A stretch of loops and the edge of a helix make up the surface this minibinder covers on its target, a Lar family restriction alleviation protein from Eubacteriales. The patch mixes oily and aromatic side chains with charged groups and exposed backbone. Every structure and binding effect described here is computed, with nothing measured.

Target sequence: MDDIKLALLGNKEAAKRLTEAGVLVPCAHCGGEAKFKKGFPSRQIAHCRQAVVQCKKCGVRTVTHRQLPMERWQDVDRAAIEEWNTRALILSAAEMELLEKEAQP

Starting binder, 77 residues: GELFLRMFSEREREFVREFLNADDSKKMKVLEKYGEFSFDEFANIFKKLKKAGVISITEMYRYNYIYNQYLDSIENQ

Modelled complex:
């Protein structure tokens, strides 16, 4: 079973691997493709990095992740992507392992 | 005065003096010169300067922006 399918079922390690690779899972609401948005949009705090992931189709999105003063840009970006890729675990760890085993030839 | 420098090691004092006196266009080279400091070590220095009232919150964001540009530059080399 590939990492996208595992992450959609709530596997945390698969979500982590996808997040590190910058890969976004399909939208939980509509199955549509997501986009990662980043920049420095605040007029109140110049140079404050913000990041969000949003579905292109239905518009559902993560919270806006805002940089703390001494935080790496990559940590802000990763937090948004990780929130998007991390899903509720529907199955127990044992059930997930069994499903993974059955899906292999 | 520079009484706030008492809270820093000798190497940190050298960095602080050089960094704060440099034009913003040259601050990235100062970060490179003191590259033995980790991100967390630089962050701690800037937090102490903010707590001491030497730099503002706006300056912290601006300096962190310069530092993140530096990090990008070394990752692309």
């Amino acid at each position: 079973m590939d990492d996208i399918k595992l992450a959609l079922l709530g596997n945390k390690e698969a979500a982590k691997r996808l997040t590190e690779a910058g890969v976004l899972v399909p939208c939980a609401h509509c199955g549509g493709e997501a986009k990662f948005k980043k920049g420095f949009p605040s007029r109140q705090i110049a140079h404050c990095r913000q990041a969000v992931v949003q579905c292109k189709k239905c518009g559902v999105r993560t919270v806006t992740h805002r940089q703390l003063p001494m935080e790496r840009w990559q940590d802000v970006d990763r937090a948004a992507i990780e929130e998007w890729n991390t899903r509720a675990l529907i199955l127990s760890a044992a059930e997930m392992e069994l499903l993974e085993k059955e899906a292999q030839p | 005065g520079e009484l706030f420098l008492r809270m820093f090691s000798e190497r940190e004092r050298e960095f602080v003096r050089e960094f704060l006196n440099a034009d913003d266009s040259k601050k990235m080279k100062v970060l490179e010169k003191y590259g033995e400091f980790s991100f967390d070590e630089f962050a701690n220095i800037f937090k102490k300067l903010k707590k001491a009232g030497v730099i503002s919150i706006t300056e912290m964001y601006r300096y962190n922006y310069i530092y993140n540009q530096y990090l990008d530059s070394i990752e692309n080399q």

The binder meets this surface with its fourth and fifth helices. Each mutant swaps binder residues in the running best and is compared with it.

What does serine in place of Asp40, on the fourth helix, do?

Prediction: The mutant ranks about level with the start, which remains the running best. Neither side chain keeps a lasting contact with the target.

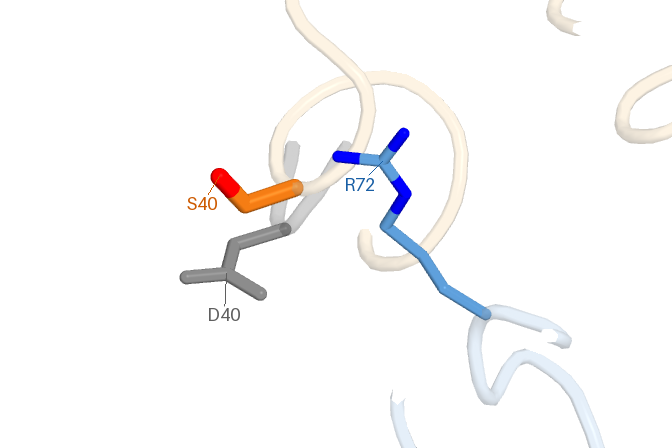
Serine in place of Asp40 near target Arg72, with the old side chain gray, the new one orange and the target blue. The close-ups each come from a single predicted structure, whose polar contacts are dashed; the discussion ignores those that don't recur across predictions.

How about serine in place of Asn64, on the fifth helix?

Prediction: It ranks higher and becomes the running best. Asparagine hydrogen-bonds to the target's backbone at Pro69 and Glu71. Serine bonds to target Gln67 instead and stays against Met70. Binder Asn68 gains contact with target Arg72, while binder Lys47 leaves target Met70. The smaller side chain may let the helix settle more comfortably.

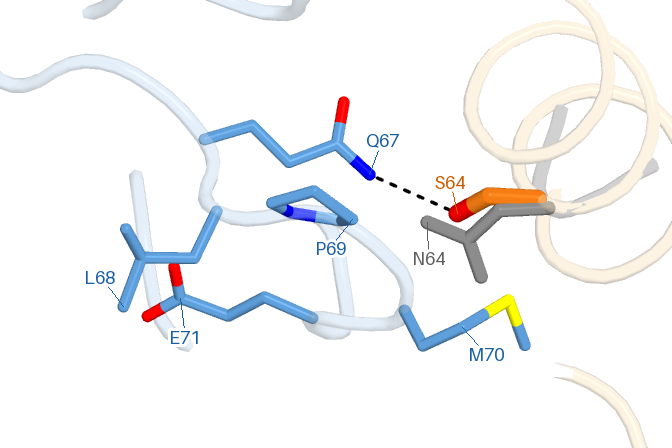
Serine in place of Asn64, beside target residues Gln67 through Glu71.

What happens with valine in place of Phe46 and phenylalanine in place of Asp72?

Prediction: The pair ranks far lower. Valine still touches the target's Met70, but the new phenylalanine lacks even aspartate's faint contact with target Trp73. Binder Tyr61 also loses its hold on target Gln67 and Leu68. Either swap could be responsible.

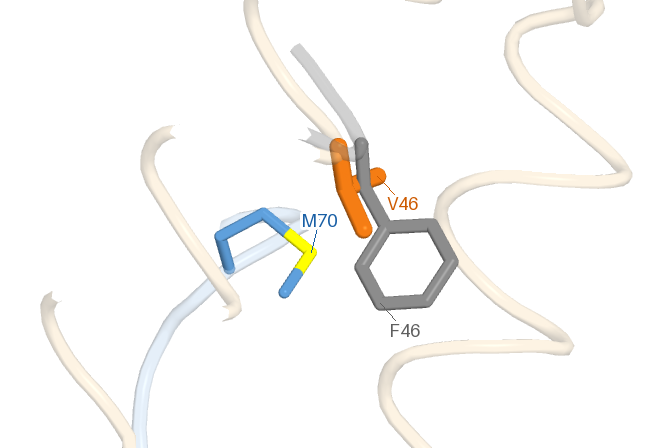
Valine in place of Phe46, with target Met70.

How does the binder fare with valine in place of Tyr61 and tyrosine in place of Asn68?

Prediction: It underperforms badly in silico, and no reliable bound arrangement emerges. In the running best, Tyr61 lies across the target's Ile45, His47, Cys48 and Gln67 through Pro69, while Asn68 hydrogen-bonds to the target's backbone at Glu71 and Trp73. Both sites change together, so their effects cannot be separated.

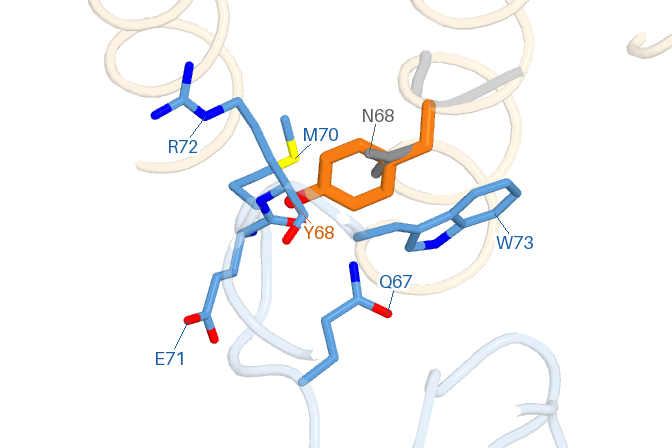
Tyrosine in place of Asn68, overlaid on the earlier design's pose near target Glu71, Arg72 and Trp73.

What about alanine in place of Tyr61 and threonine in place of Tyr65?

Prediction: This mutant ranks far lower, and its placement on the target is uncertain. Tyr65 normally rests against the target's Phe40, His47 and Trp73. Removing its ring along with that of binder Tyr61 probably strips away too much packing surface.

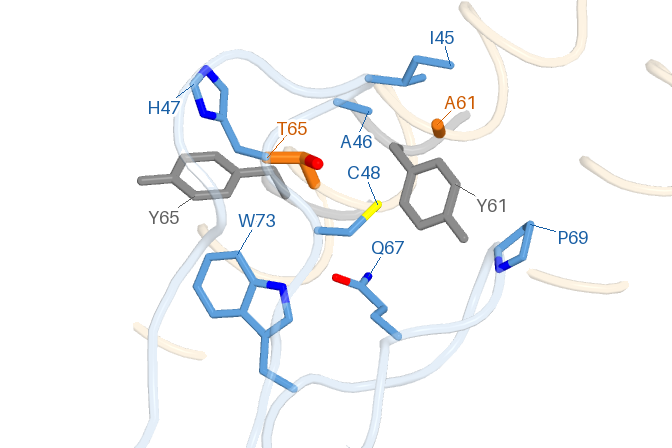
Alanine in place of Tyr61 and threonine in place of Tyr65, with target Ile45, His47, Pro69 and Trp73.

What comes of valine in place of Met60 with phenylalanine in place of Asp72?

Prediction: The design ranks far lower, with no dependable model of the complex. Met60 ordinarily covers the target's Pro69 and Met70. Both mutants carrying this phenylalanine have done poorly, which casts suspicion on it without isolating it.

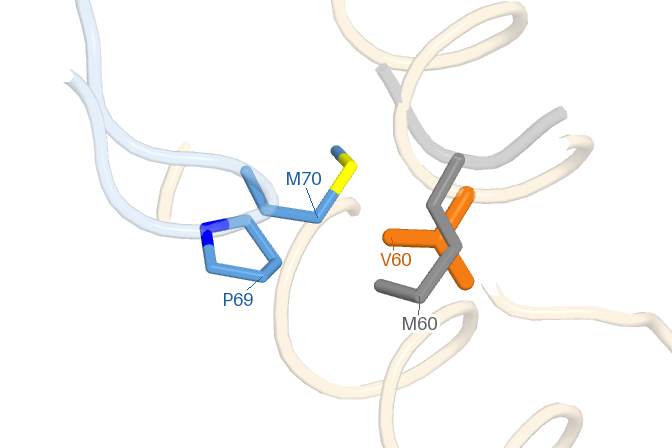
Valine in place of Met60, with target Pro69 and Met70.

Does serine in place of Arg62 change anything?

Prediction: The ranking hardly moves, and arginine stays. Its contact with the target's His47 fades to a graze with serine, suggesting that this contact contributes little.

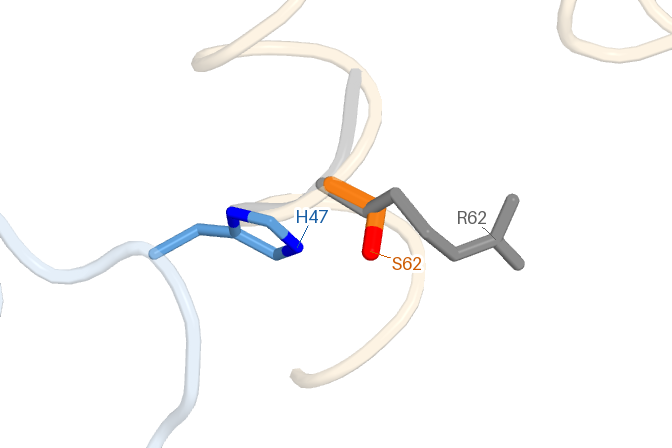
Serine in place of Arg62, beside target His47.

And lysine in place of Leu71?

Prediction: It underperforms by a wide margin in silico. Both side chains lie against the target's Arg72, and binder Glu75 gains a salt bridge to that arginine. Setting one positive charge beside another may cost more than the bridge returns.

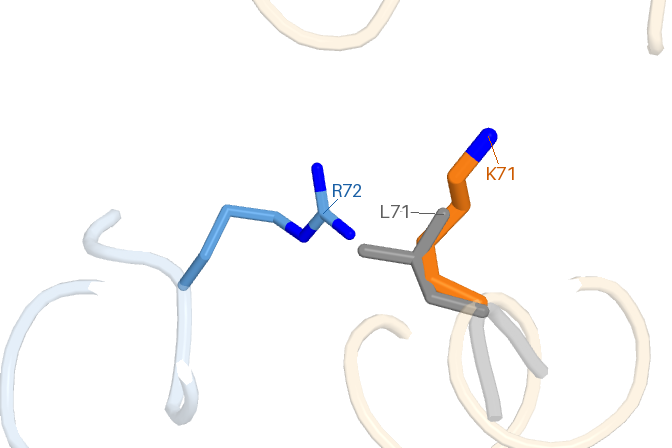
Lysine in place of Leu71, beside target Arg72.

What does tyrosine in place of Asn68 do alone?

Prediction: The single swap ranks far lower and leaves the binding geometry unresolved. Asparagine's compact amide reaches the target's backbone at Glu71 and Trp73, and a bulky ring probably cannot fit there and make the same bonds.

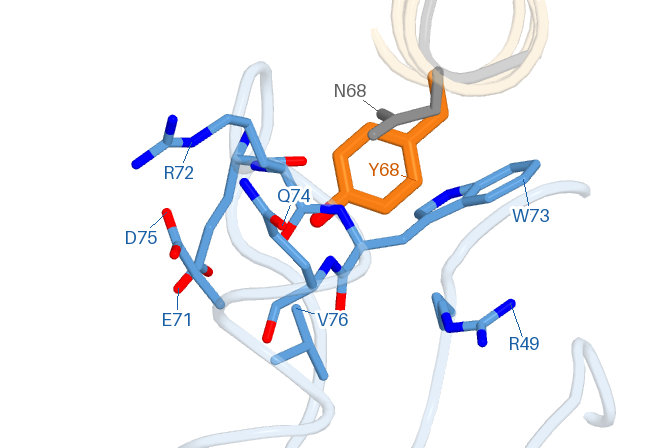
Tyrosine in place of Asn68, overlaid on the earlier design's pose near target Arg49 and Glu71 through Val76.

How about tryptophan in place of Tyr61 and leucine in place of Tyr67?

Prediction: Together they rank far higher, and both join Ser64 in the running best. Tryptophan covers the target's Ile45, Cys48 and Gln67 through Pro69, giving up tyrosine's His47 contact and Gln67 backbone bond. Leucine brushes target Met70, where Tyr67 had no stable contact.

Elsewhere, binder Asp40 gains a salt bridge to target Arg72, binder Ser64 bonds to the backbone of target Met70, and binder Ile57 eases off target Pro69. The broader ring may suit this largely nonpolar patch, though neither swap can take sole credit.

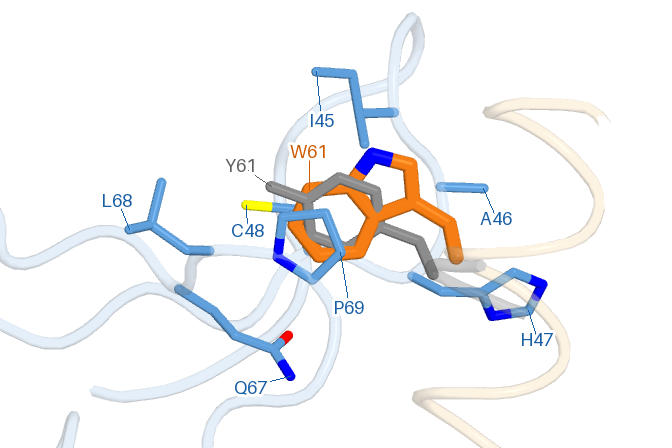
Tryptophan in place of Tyr61, with target Ile45, Cys48 and Gln67 through Pro69.

What follows from tryptophan in place of Ile57 and histidine in place of Leu71?

Prediction: It is roughly a tie, so neither is kept. Tryptophan makes fuller contact with the target's Pro69, while histidine loses leucine's contact with target Arg72. The effects may cancel, or both may be small.

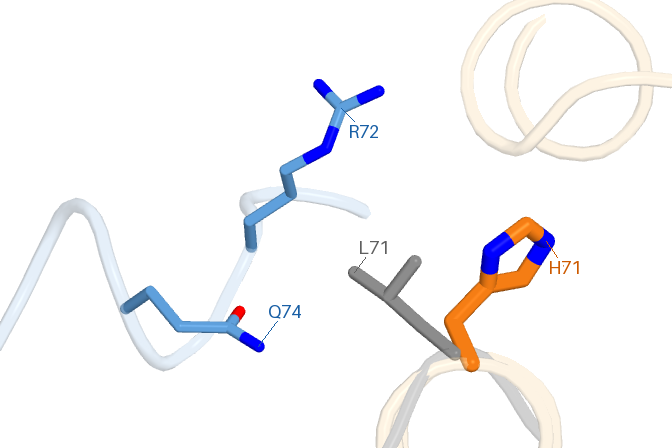
Histidine in place of Leu71, near target Arg72 and Gln74.

Where do glycine in place of Tyr63 and histidine in place of Asn68 leave the design?

Prediction: It ranks far lower. Histidine keeps the backbone bond to the target's Trp73 but loses the one to Glu71, along with the Arg72 contact. Binder Phe39 slips off target Met70 and Glu71, and binder Ser64 loses its backbone bond. Glycine, like tyrosine, only skims target Met70, but it may also loosen the helix.

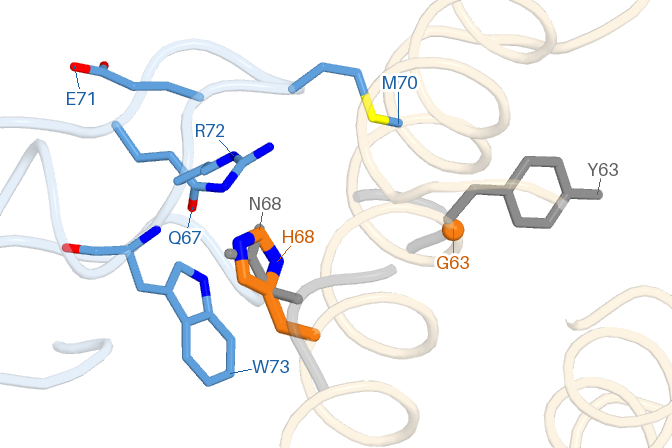
Histidine in place of Asn68 and glycine in place of Tyr63, with target Met70 through Trp73.

What about serine in place of Asp40 with phenylalanine in place of Arg62?

Prediction: The mutant performs about as well as the running best, which stands. Phenylalanine sits more fully against the target's His47. The salt bridge from Asp40 to target Arg72 disappears, but binder Glu75 forms one instead, perhaps compensating.

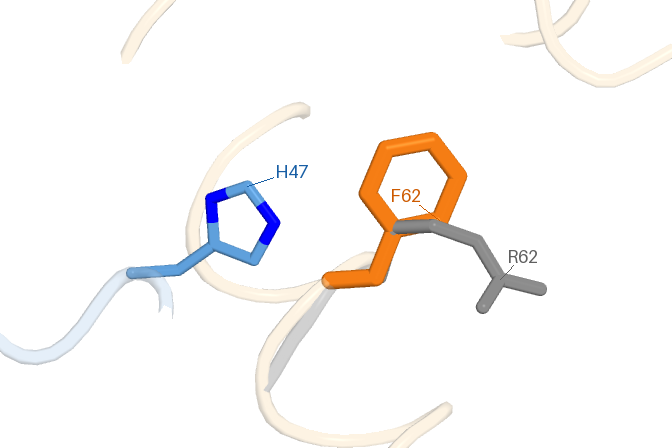
Phenylalanine in place of Arg62, beside target His47.

How does valine in place of Met60 fare by itself?

Prediction: The rank is essentially unchanged, and methionine stays. Valine keeps contact with the target's Met70 and lets go of Pro69. This points further toward phenylalanine at binder position 72 as the earlier problem, although the surrounding design has since changed.

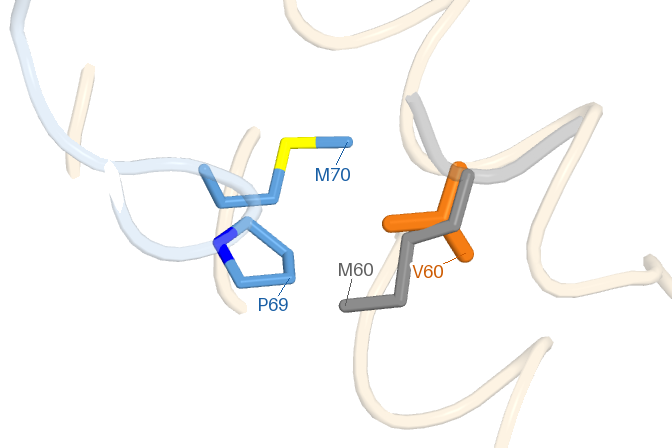
Valine in place of Met60, near target Pro69 and Met70.

What if valine in place of Met60 comes with methionine in place of Trp61?

Prediction: This combination underperforms heavily in silico. The new methionine reaches the target's Cys48 and Pro69 but misses Ile45, Gln67 and Leu68, and binder Ser64 loses its backbone bond. Since valine alone is tolerated, losing the broad ring is the likely cause.

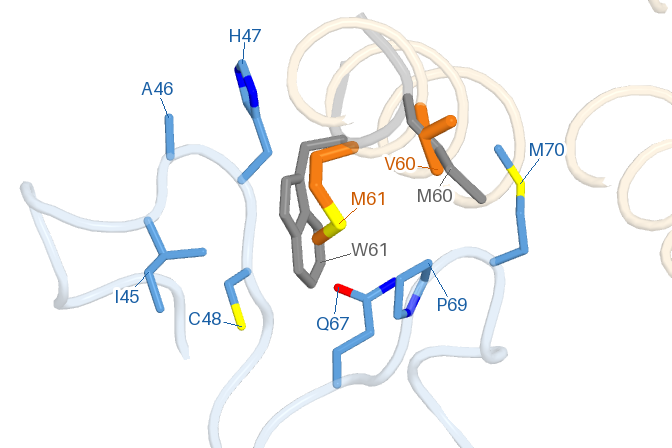
Methionine in place of Trp61 and valine in place of Met60, with target Ile45, Cys48, Pro69 and Met70.

What do glutamate in place of Phe39 and glutamine in place of Trp61 do?

Prediction: They rank far lower, with no trustworthy fit to the target. Phe39 normally leans on the target's Met70, Glu71 and Arg72. Both swaps trade an aromatic face for a polar group that is probably costly to bury.

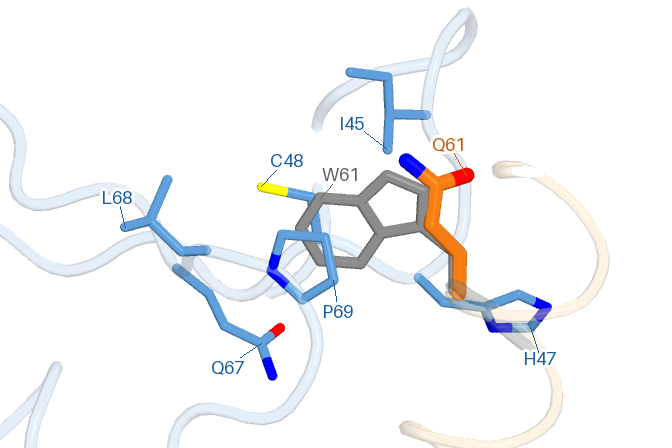
Glutamine in place of Trp61, overlaid on the earlier design's pose near target Ile45, Cys48 and Pro69.

How about aspartate in place of Arg62 and leucine in place of Tyr65?

Prediction: The running best far outperforms this mutant in silico. Leucine retains the target's His47 and Trp73 but loses Phe40, and binder Asn68 parts from target Arg72. Aspartate, like arginine, only grazes target His47. Position 62 has tolerated other swaps, so the lost ring is the likelier cause, though the new negative charge could contribute.

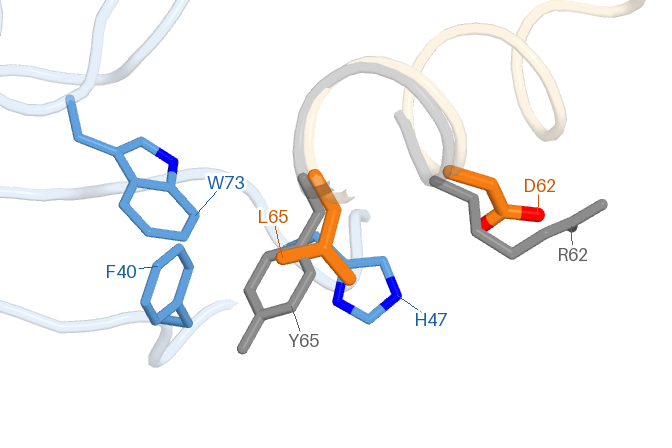
Leucine in place of Tyr65 and aspartate in place of Arg62, with target Phe40, His47 and Trp73.

What happens with aspartate in place of Asn68 and methionine in place of Gln69?

Prediction: The pair ranks lower. Aspartate hydrogen-bonds to the target's Gln67 and Trp73 but loses the Glu71 backbone bond, plausibly because it lacks asparagine's donor group. Methionine adds packing against target Trp73. At target Arg72, binder Asp40 and Leu71 lose contact as binder Glu75 gains a salt bridge. Either swap may account for the drop.

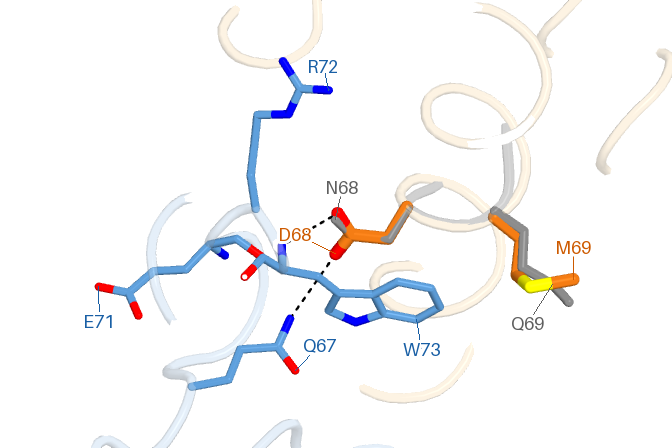
Aspartate in place of Asn68 and methionine in place of Gln69, with target Gln67 and Glu71 through Trp73.

What does leucine in place of Phe46 do?

Prediction: It ranks far lower. Both residues touch the target's Met70, so the contacts do not explain the gap. The ring may fill this space better or support the binder's own fold, which would also fit the earlier mutant with valine here.

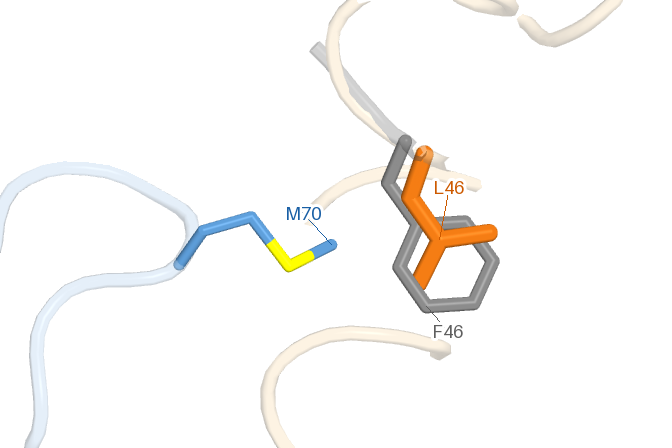
Leucine in place of Phe46, beside target Met70.

The best design overall carries serine in place of Asn64, tryptophan in place of Tyr61 and leucine in place of Tyr67. It ranks far higher than the start, and its interface is predicted with confidence.

Final binder: GELFLRMFSEREREFVREFLNADDSKKMKVLEKYGEFSFDEFANIFKKLKKAGVISITEMWRYSYILNQYLDSIENQ

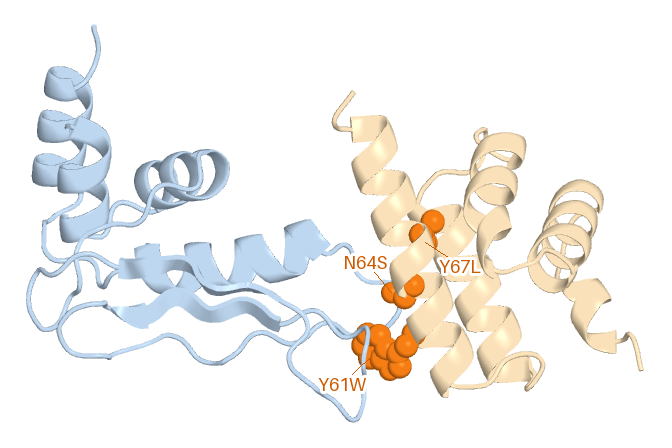
The final complex, with the target pale blue, the binder pale orange and side chains that differ from the start as orange spheres.

The predictions favor a binder that surrounds the target's Met70 with nonpolar side chains, including binder Phe39, Ala43, Phe46 and methionine or valine at position 60. They favor a broad aromatic at binder position 61, with tryptophan doing best alongside Leu67, and binder Tyr65 against the target's Phe40, His47 and Trp73. Compact polar residues supply the hydrogen bonds: binder Ser64 to target Gln67 and the Met70 backbone, and binder Asn68 to the target's backbone at Glu71 and Trp73.

Binder positions 40 and 62 appear more forgiving, as each accepts serine. The computed rankings argue against leucine at binder position 46, a ring at 68 and lysine at 71. Less directly, through paired swaps, they also discourage giving up the aromatics at 61 and 65 or placing phenylalanine at 72.